Target: sensor of ECF-type sigma factor, from Gilvibacter.

Target sequence: MKKFYYILLLSFMLIGFSADAQRQRPNPGEIEAQKTAFITNNLDLTPEQAQKFWPIYNASEKRMESIRRQQREALMKVRLNGGAVSDSEAWDLIENLMSWEQSMLDERKNLVAQLKGVVTPQQILKLKRAEEEFKRRLLQAMQRRRKN

Starting minibinder: MEEINLNLDEVDKVVDNYIKNLDAEPLKDFLFYIKAKAKIEIKKSGSEEAKEVLKLAKELLKKLSHVSSFSI

Predicted complex (target, then binder):
Amino acid sequence: MKKFYYILLLSFMLIGFSADAQRQRPNPGEIEAQKTAFITNNLDLTPEQAQKFWPIYNASEKRMESIRRQQREALMKVRLNGGAVSDSEAWDLIENLMSWEQSMLDERKNLVAQLKGVVTPQQILKLKRAEEEFKRRLLQAMQRRRKN
Amino acid sequence: MEEINLNLDEVDKVVDNYIKNLDAEPLKDFLFYIKAKAKIEIKKSGSEEAKEVLKLAKELLKKLSHVSSFSI
């Protein structure tokens, strides 16, 4: 069975430890802890940096998810209606889609501004890579699990 | 807009394609839609396959809640 998806992600960090835990899979709290450890390590955050970084980053992620949820709900309603919208509704949706994109960009800029003086700019550049790599690993783990 | 049948194999194929392309946010959008569509079909017909699709969508959305909204 492919219950190793999240264990394999941990094993990259922890030397393939989990032969006896092959039936384990991380619950949502474990995935969050794995993400925290992965990003902390990949940015080489000092303990002092991490104590300041994580509250800032987590608040930013919460605000970003709120914006994405609004966008997702609007698009879902259109799909459930078979894509049928009036001209007026379509123009409103177009304007809202652009507004949500602007809000997401503003939040990314706000995150960078809040991290000034907390971490180095080089660590901020590494954050982009670390987020993409964690996403890749999580998605690949999910795919291997479904094959079993 | 092309509608996806609540066929478990068809949903799996779409999910696999999003995962292969690393399209986490579009995948969340699709799963959110499929969850809503499955709930409607269960209420309408009691379809057992729609119940399985709903279960899959809920499970995957729960795991995907940990994928960052990445920065630039």

All structures and outcomes here are computed predictions, and none has been confirmed by experiment.

## Step 1: E25P/S69K

Binder Glu25, in helix 2, forms salt bridges with target Arg68 and Arg72, while Ser69, in the binder's tail, rests against target Met64. The likely effect of E25P/S69K is that binding gets much weaker, and the starting design remains the incumbent. No reliable binding arrangement emerges. Either edit could be responsible: proline removes an acid that suits the arginines, and lysine adds positive charge near them.

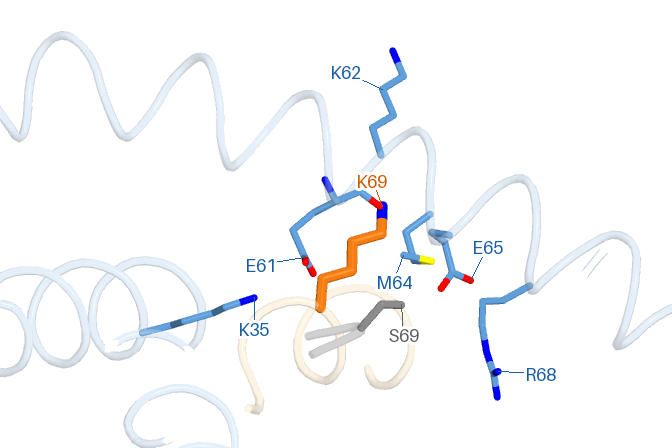
S69K laid onto the earlier pose near target Glu61, Met64 and Arg68, with the old side chain gray, the new one orange and target residues blue. Throughout, dashed lines are the polar contacts of just the one model drawn; the text follows the consensus of the predictions, so the two can differ.

## Step 2: I19F/L22Y/F32L

Binder Ile19, in helix 1, touches target Leu139 and Gln143, and Leu22, in the following loop, touches target Arg136 and Leu139. Phe32, in helix 2, lies against target Arg72, Glu73 and Met76. Evaluated together, I19F/L22Y/F32L give a much looser predicted binder than the incumbent. The complex cannot be modelled confidently. Two new rings may crowd target Leu139, though the smaller side chain at 32 could also matter.

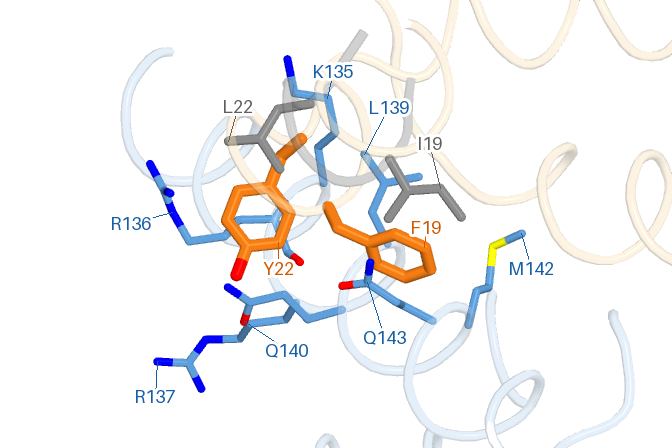
L22Y and I19F laid onto the earlier pose, with target Arg136, Leu139 and Gln143.

## Step 3: E3P

Glu3, in the binder's opening loop, makes no lasting contact with the target. The E3P variant's affinity is estimated to be close to the incumbent's, and the edit is not kept. Proline also stays clear of the target, which probably explains the tolerance. The salt bridge from binder Glu59 to target Arg25 disappears without evident cost.

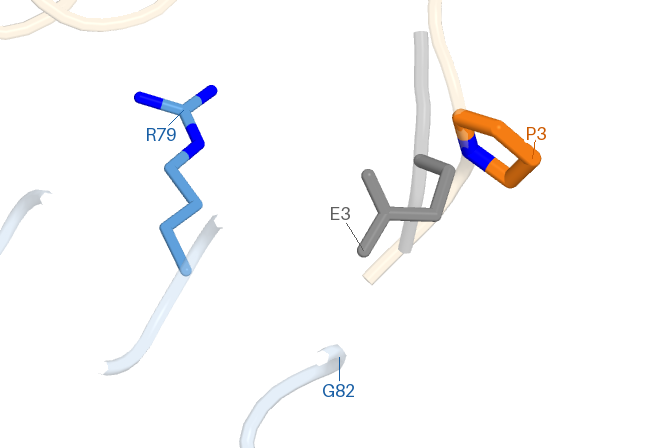
E3P with target Arg79 and Gly82.

## Step 4: K63P

Binder Lys63, in helix 3, leans on target Met142 and sits near the like charges of target Arg25 and Arg145. The likely effect of K63P is that binding gets stronger, and the variant becomes the incumbent. Proline keeps the methionine contact without the positive charge, so relief of repulsion is a plausible reason. Elsewhere, binder Asp29 gains a salt bridge to target Arg68, and target Met76 trades binder Phe32 for Tyr33.

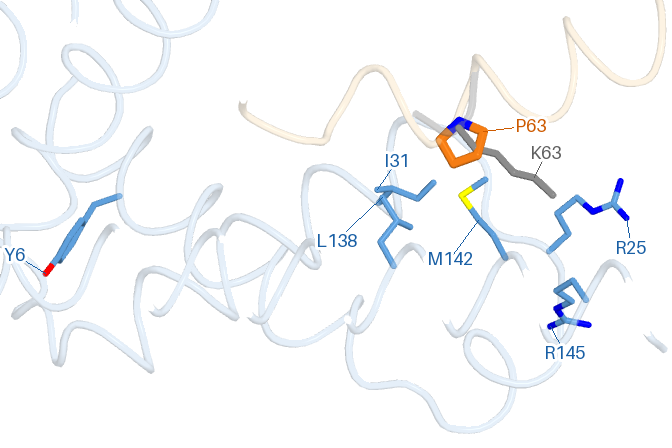
K63P with target Arg25, Met142 and Arg145.

## Step 5: V15I/L22G

Binder Val15, in helix 1, touches target Arg146. Binder Leu22 covers target Arg136 and Leu139, with a backbone hydrogen bond to Lys135. With V15I/L22G, the binder is predicted to be far looser than the incumbent, and its placement becomes uncertain. Glycine removes the leucine's packing and makes the loop more flexible, a likelier cause than one added carbon at 15, although the edits are not separated.

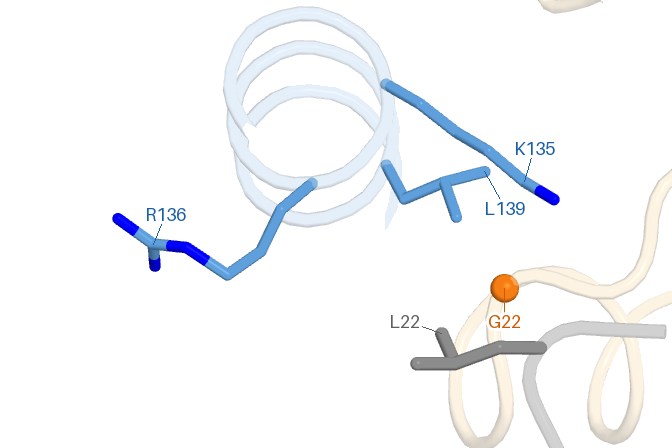
L22G with target Lys135, Arg136 and Leu139.

## Step 6: M1D/D12H/L60F

The binder's first residue, Met1, touches target Arg79. Asp12, in helix 1, pairs with target Arg146, and Leu60, in helix 3, contacts target Met142 and Arg146. The M1D/D12H/L60F variant's affinity is estimated to be lower than the incumbent's. Asp1 has no stable partner, His12 touches the arginine without a salt bridge, and Phe60 keeps the leucine's neighbours. Lost charge pairing may contribute, especially as binder Asp16 and Asp29 also lose bridges to target Lys147 and Arg68, respectively.

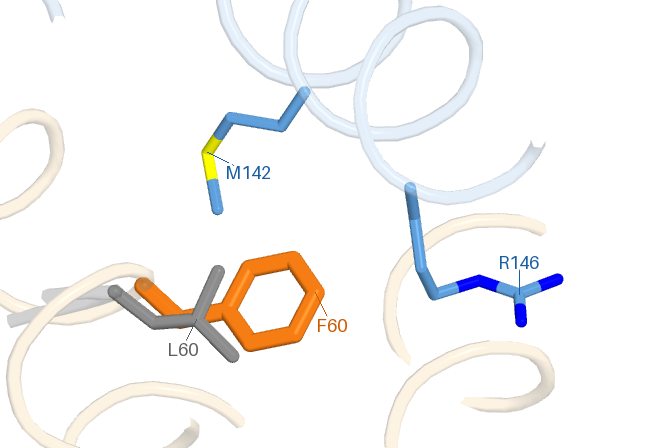
L60F with target Met142 and Arg146.

## Step 7: E59F/L60K

In binder helix 3, Glu59 pairs with target Arg25, and Leu60 lies against target Met142 and Arg146. The likely effect of E59F/L60K is that binding gets weaker. Phe59 only grazes target Gln24, while Lys60 retains Met142 but loses Arg146. Together the edits remove an acid and add a base opposite an arginine-rich surface, which may account for the decline.

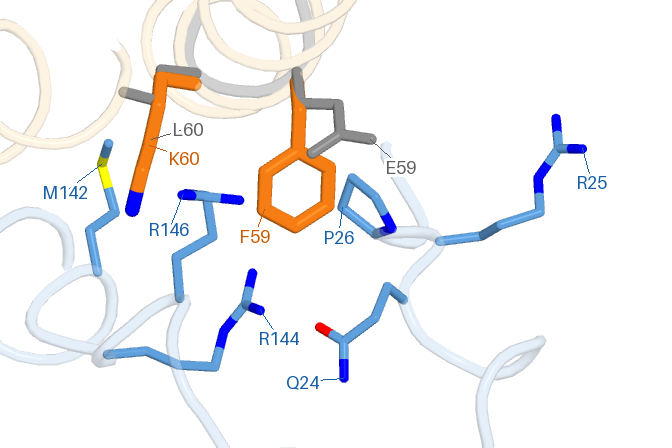
L60K and E59F with target Gln24, Arg25, Met142 and Arg146.

## Step 8: D16L/F70L

Binder Asp16, in helix 1, hydrogen-bonds to target Gln143 and forms salt bridges with Arg146 and Lys147. Phe70, in the tail, sits against target Arg108 and Leu111. Evaluating D16L/F70L gives a looser predicted binder than the incumbent. Leu16 merely touches target Arg146, and Leu70 contacts target Arg108 and Glu131 but no longer Leu111. The cost could come from the lost polar bonds, the lost ring or both.

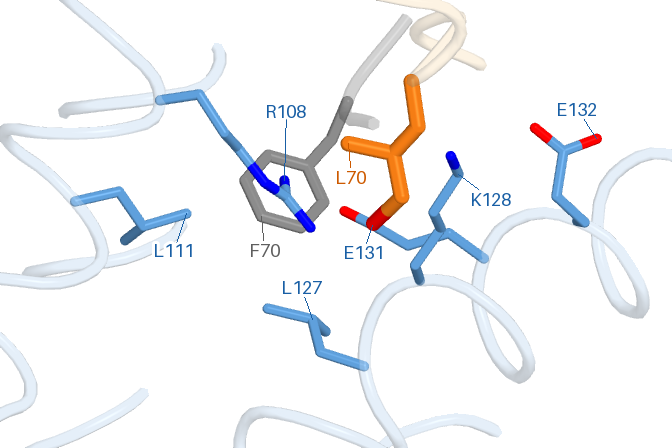
F70L with target Arg108, Leu111 and Glu131.

## Step 9: M1L/E25Q/P63W

Binder Met1 touches target Arg79, Glu25 bridges to target Arg68 and Arg72, and Pro63 rests on target Met142. The M1L/E25Q/P63W variant's affinity is estimated to be far below the incumbent's. No dependable complex is obtained. Glutamine keeps the glutamate's shape but not its charge, and tryptophan may be too bulky at 63, so there is more than one plausible cause.

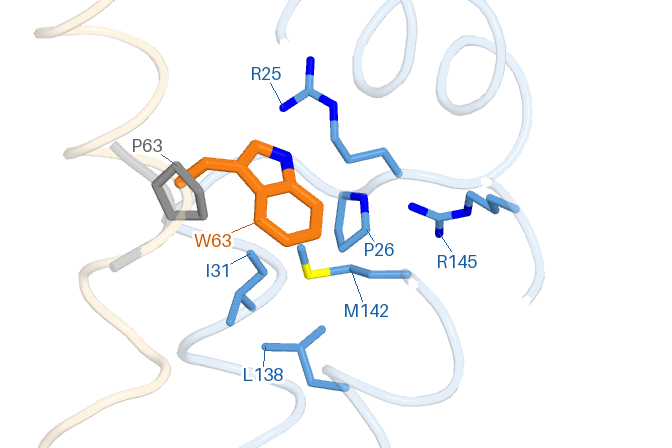
P63W with target Arg25, Leu138, Met142 and Arg145.

## Step 10: Y33F

Binder Tyr33, in helix 2, lies across target Met76, Arg79 and Leu80. The likely effect of Y33F is that binding gets neither stronger nor weaker, so tyrosine stays. Phenylalanine keeps target Arg79 and Leu80 while losing Met76. The ring appears to do the useful work, with the hydroxyl adding little.

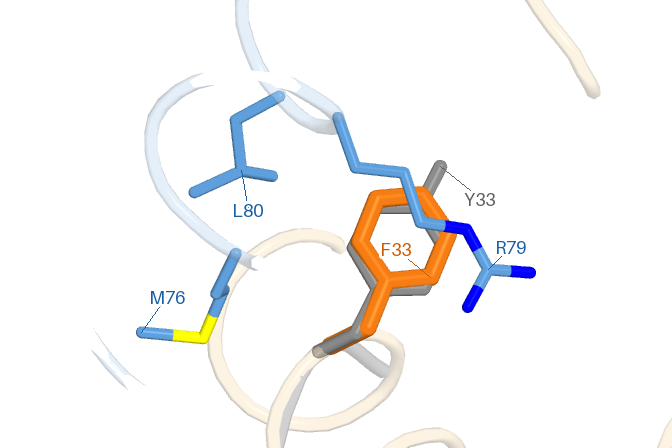
Y33F with target Met76, Arg79 and Leu80.

## Step 11: I19L/H66F

Binder Ile19 touches target Leu139 and Gln143. His66, in helix 3, lies against target Pro28, Ile31 and Glu32, hydrogen-bonding to Glu32 and the Pro28 backbone. I19L/H66F yields a tighter predicted binder than the incumbent and replaces it. Leu19 additionally reaches target Met142. Phe66 gives up those hydrogen bonds but keeps the packing and a backbone bond to target Lys35. Better nonpolar fit at either site could explain the gain.

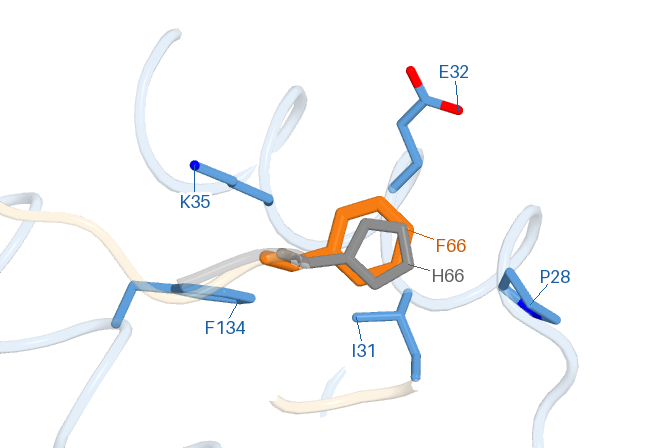
H66F with target Pro28, Ile31, Glu32 and Lys35.

## Step 12: E2P

Glu2, in the binder's opening loop, only brushes target Arg79. The E2P variant's affinity is estimated to be about level with the incumbent's, and the edit is not carried forward. Position 2 gains a backbone hydrogen bond to that arginine, but this peripheral contact seems to count for little.

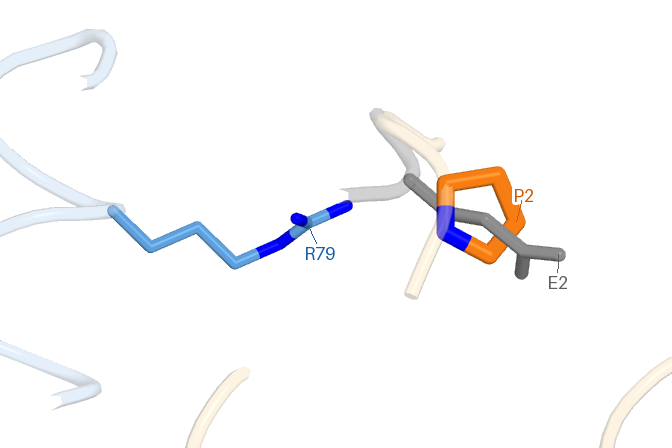
E2P with target Arg79.

## Step 13: E2P/E25F

Binder Glu2 lies at the fringe of target Arg79, while Glu25 holds a salt bridge to target Arg68. The likely effect of E2P/E25F is that binding gets much weaker. The binder has no trustworthy placement. Because E2P alone is neutral, the loss points to E25F. Proline, glutamine and phenylalanine at 25 all appear in sharply poorer variants, suggesting that the negative charge matters.

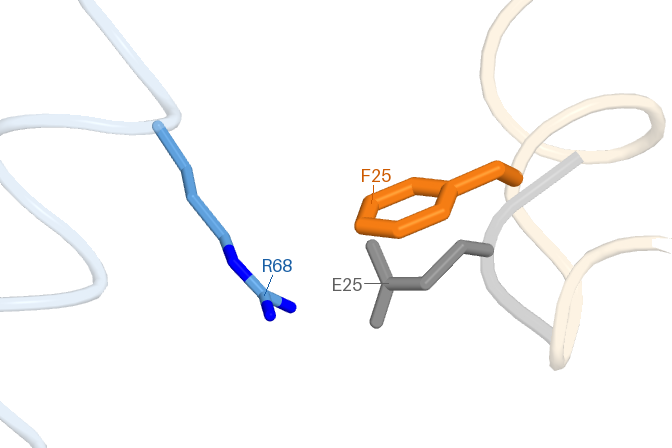
E25F laid onto the earlier pose, with target Arg68.

## Step 14: F70W

Binder Phe70 now touches target Leu111 and Lys128, with a backbone hydrogen bond to Glu131. F70W gives a binder predicted to be about as tight as the incumbent, which stays. Tryptophan lies instead against target Met64, Leu105 and Arg108, and its backbone bonds to Arg108. The tail seems to exchange one set of contacts for another of similar value.

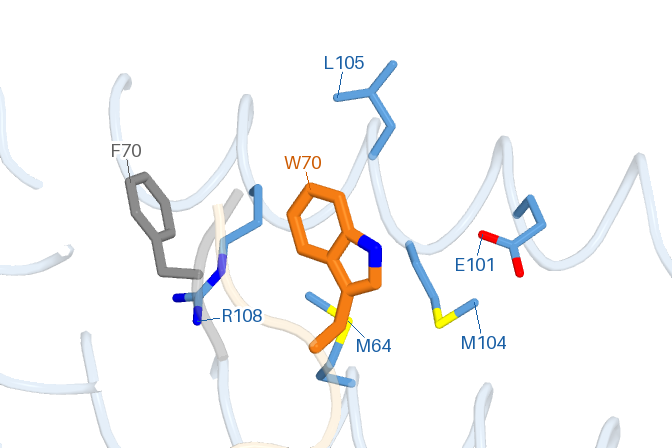
F70W with target Met64, Leu105 and Arg108, the old binder laid onto the new pose.

## Step 15: L19V/E59G/F66K

Binder Leu19 contacts target Leu139, Met142 and Gln143, Glu59 pairs with target Arg25, and Phe66 covers target Pro28, Ile31 and Glu32. The L19V/E59G/F66K variant's affinity is estimated to be much lower than the incumbent's. Valine falls short of target Met142, and glycine forfeits the salt bridge and may destabilize helix 3. Lys66 keeps the ring's neighbours and adds a bridge to target Glu32, which apparently cannot offset the combined losses.

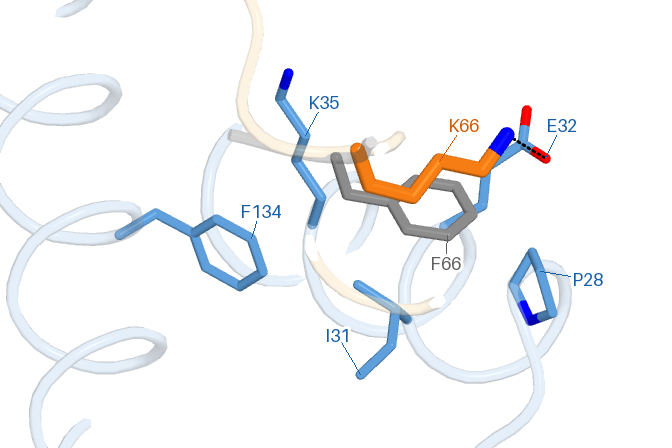
F66K with target Pro28, Ile31, Glu32 and Lys35.

## Step 16: S69P/F70W/I72Q

In the binder's tail, Ser69 skims target Arg68, Arg108, Glu131 and Glu132, Phe70 touches target Leu111 and Lys128, and Ile72 grazes target Ile124. The likely effect of S69P/F70W/I72Q is that binding gets stronger, making this the incumbent. Pro69 settles against target Met64 and Arg68, and Trp70 against target Met64, Met104, Leu105 and Arg108, while Gln72 hardly engages. Since F70W alone is neutral, the gain appears to need at least one other edit. Proline may stiffen the tail and help seat the tryptophan.

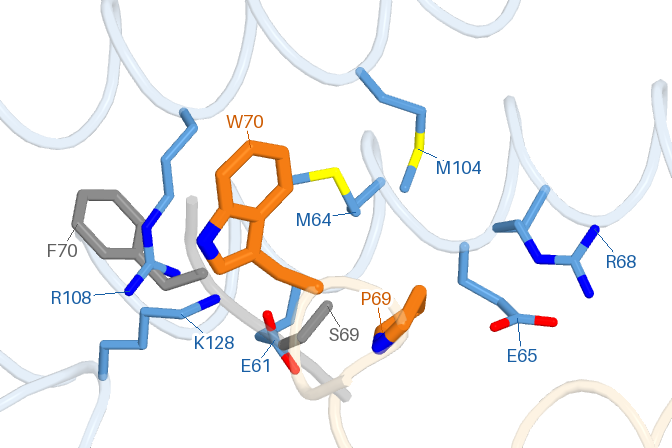
F70W and S69P with target Met64, Arg68, Met104 and Arg108, the old binder laid onto the new pose.

## Step 17: L22N

Binder Leu22 lies against target Arg136 and Leu139. Evaluated alone, L22N gives a far looser predicted binder than the incumbent. Asparagine hydrogen-bonds to target Arg136 but loses the packing. The binder shifts, and its Asp29 and Pro69 both lose target Arg68. Together with the tyrosine and glycine variants, this suggests that position 22 needs a nonpolar side chain of about leucine's size.

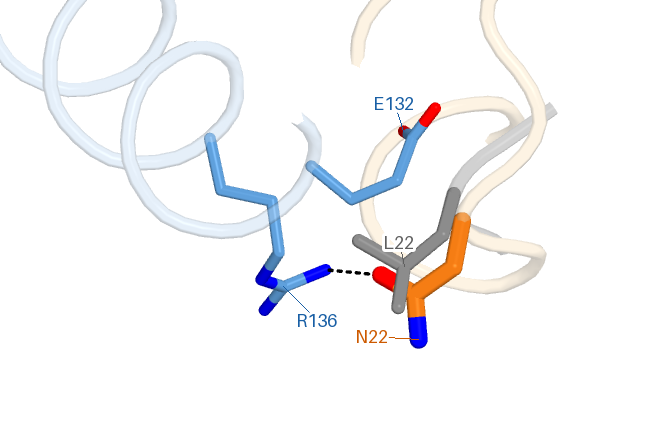
L22N with target Glu132 and Arg136, the old binder laid onto the new pose.

## The overall best design

The step 16 design, carrying I19L/K63P/H66F/S69P/F70W/I72Q, is predicted to bind far better than the start, with a confidently modelled interface.

Final sequence: MEEINLNLDEVDKVVDNYLKNLDAEPLKDFLFYIKAKAKIEIKKSGSEEAKEVLKLAKELLKPLSFVSPWSQ

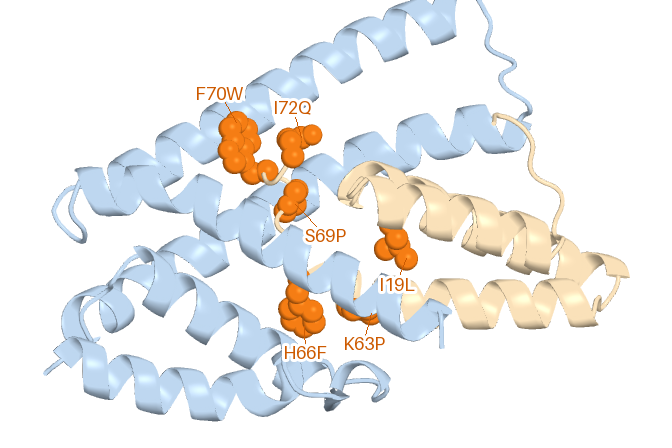
The final complex, with the target pale blue, the binder pale orange and side chains that differ from the start as orange spheres.

## What this target wants

The predictions favor nonpolar packing supported by acids facing the target's arginines. The clearest preferences are binder Leu22 against target Arg136 and Leu139, and binder Glu25 paired with target Arg68. Binder Asp12 and Asp16 meet target Arg146, Asp29 meets Arg68 and Arg72, and Glu59 meets Arg25. These acids look worth keeping, though none is tested alone.

At binder position 63, the predictions favor a compact, uncharged proline on target Met142. Binder Leu19 on target Leu139 and Met142 is favored together with Phe66 on target Pro28 and Ile31. In the tail, Pro69 and Trp70 cover the patch around target Met64, but their benefit is seen only as a set with Gln72. Either tyrosine or phenylalanine serves at 33, and binder positions 2 and 3 tolerate proline without gain.

The predictions argue against polar or very differently sized residues at 22, removing the acid at 25, and placing lysine near the target's arginines. A new hydrogen bond or salt bridge is no sure gain, particularly when it comes at the expense of nonpolar packing.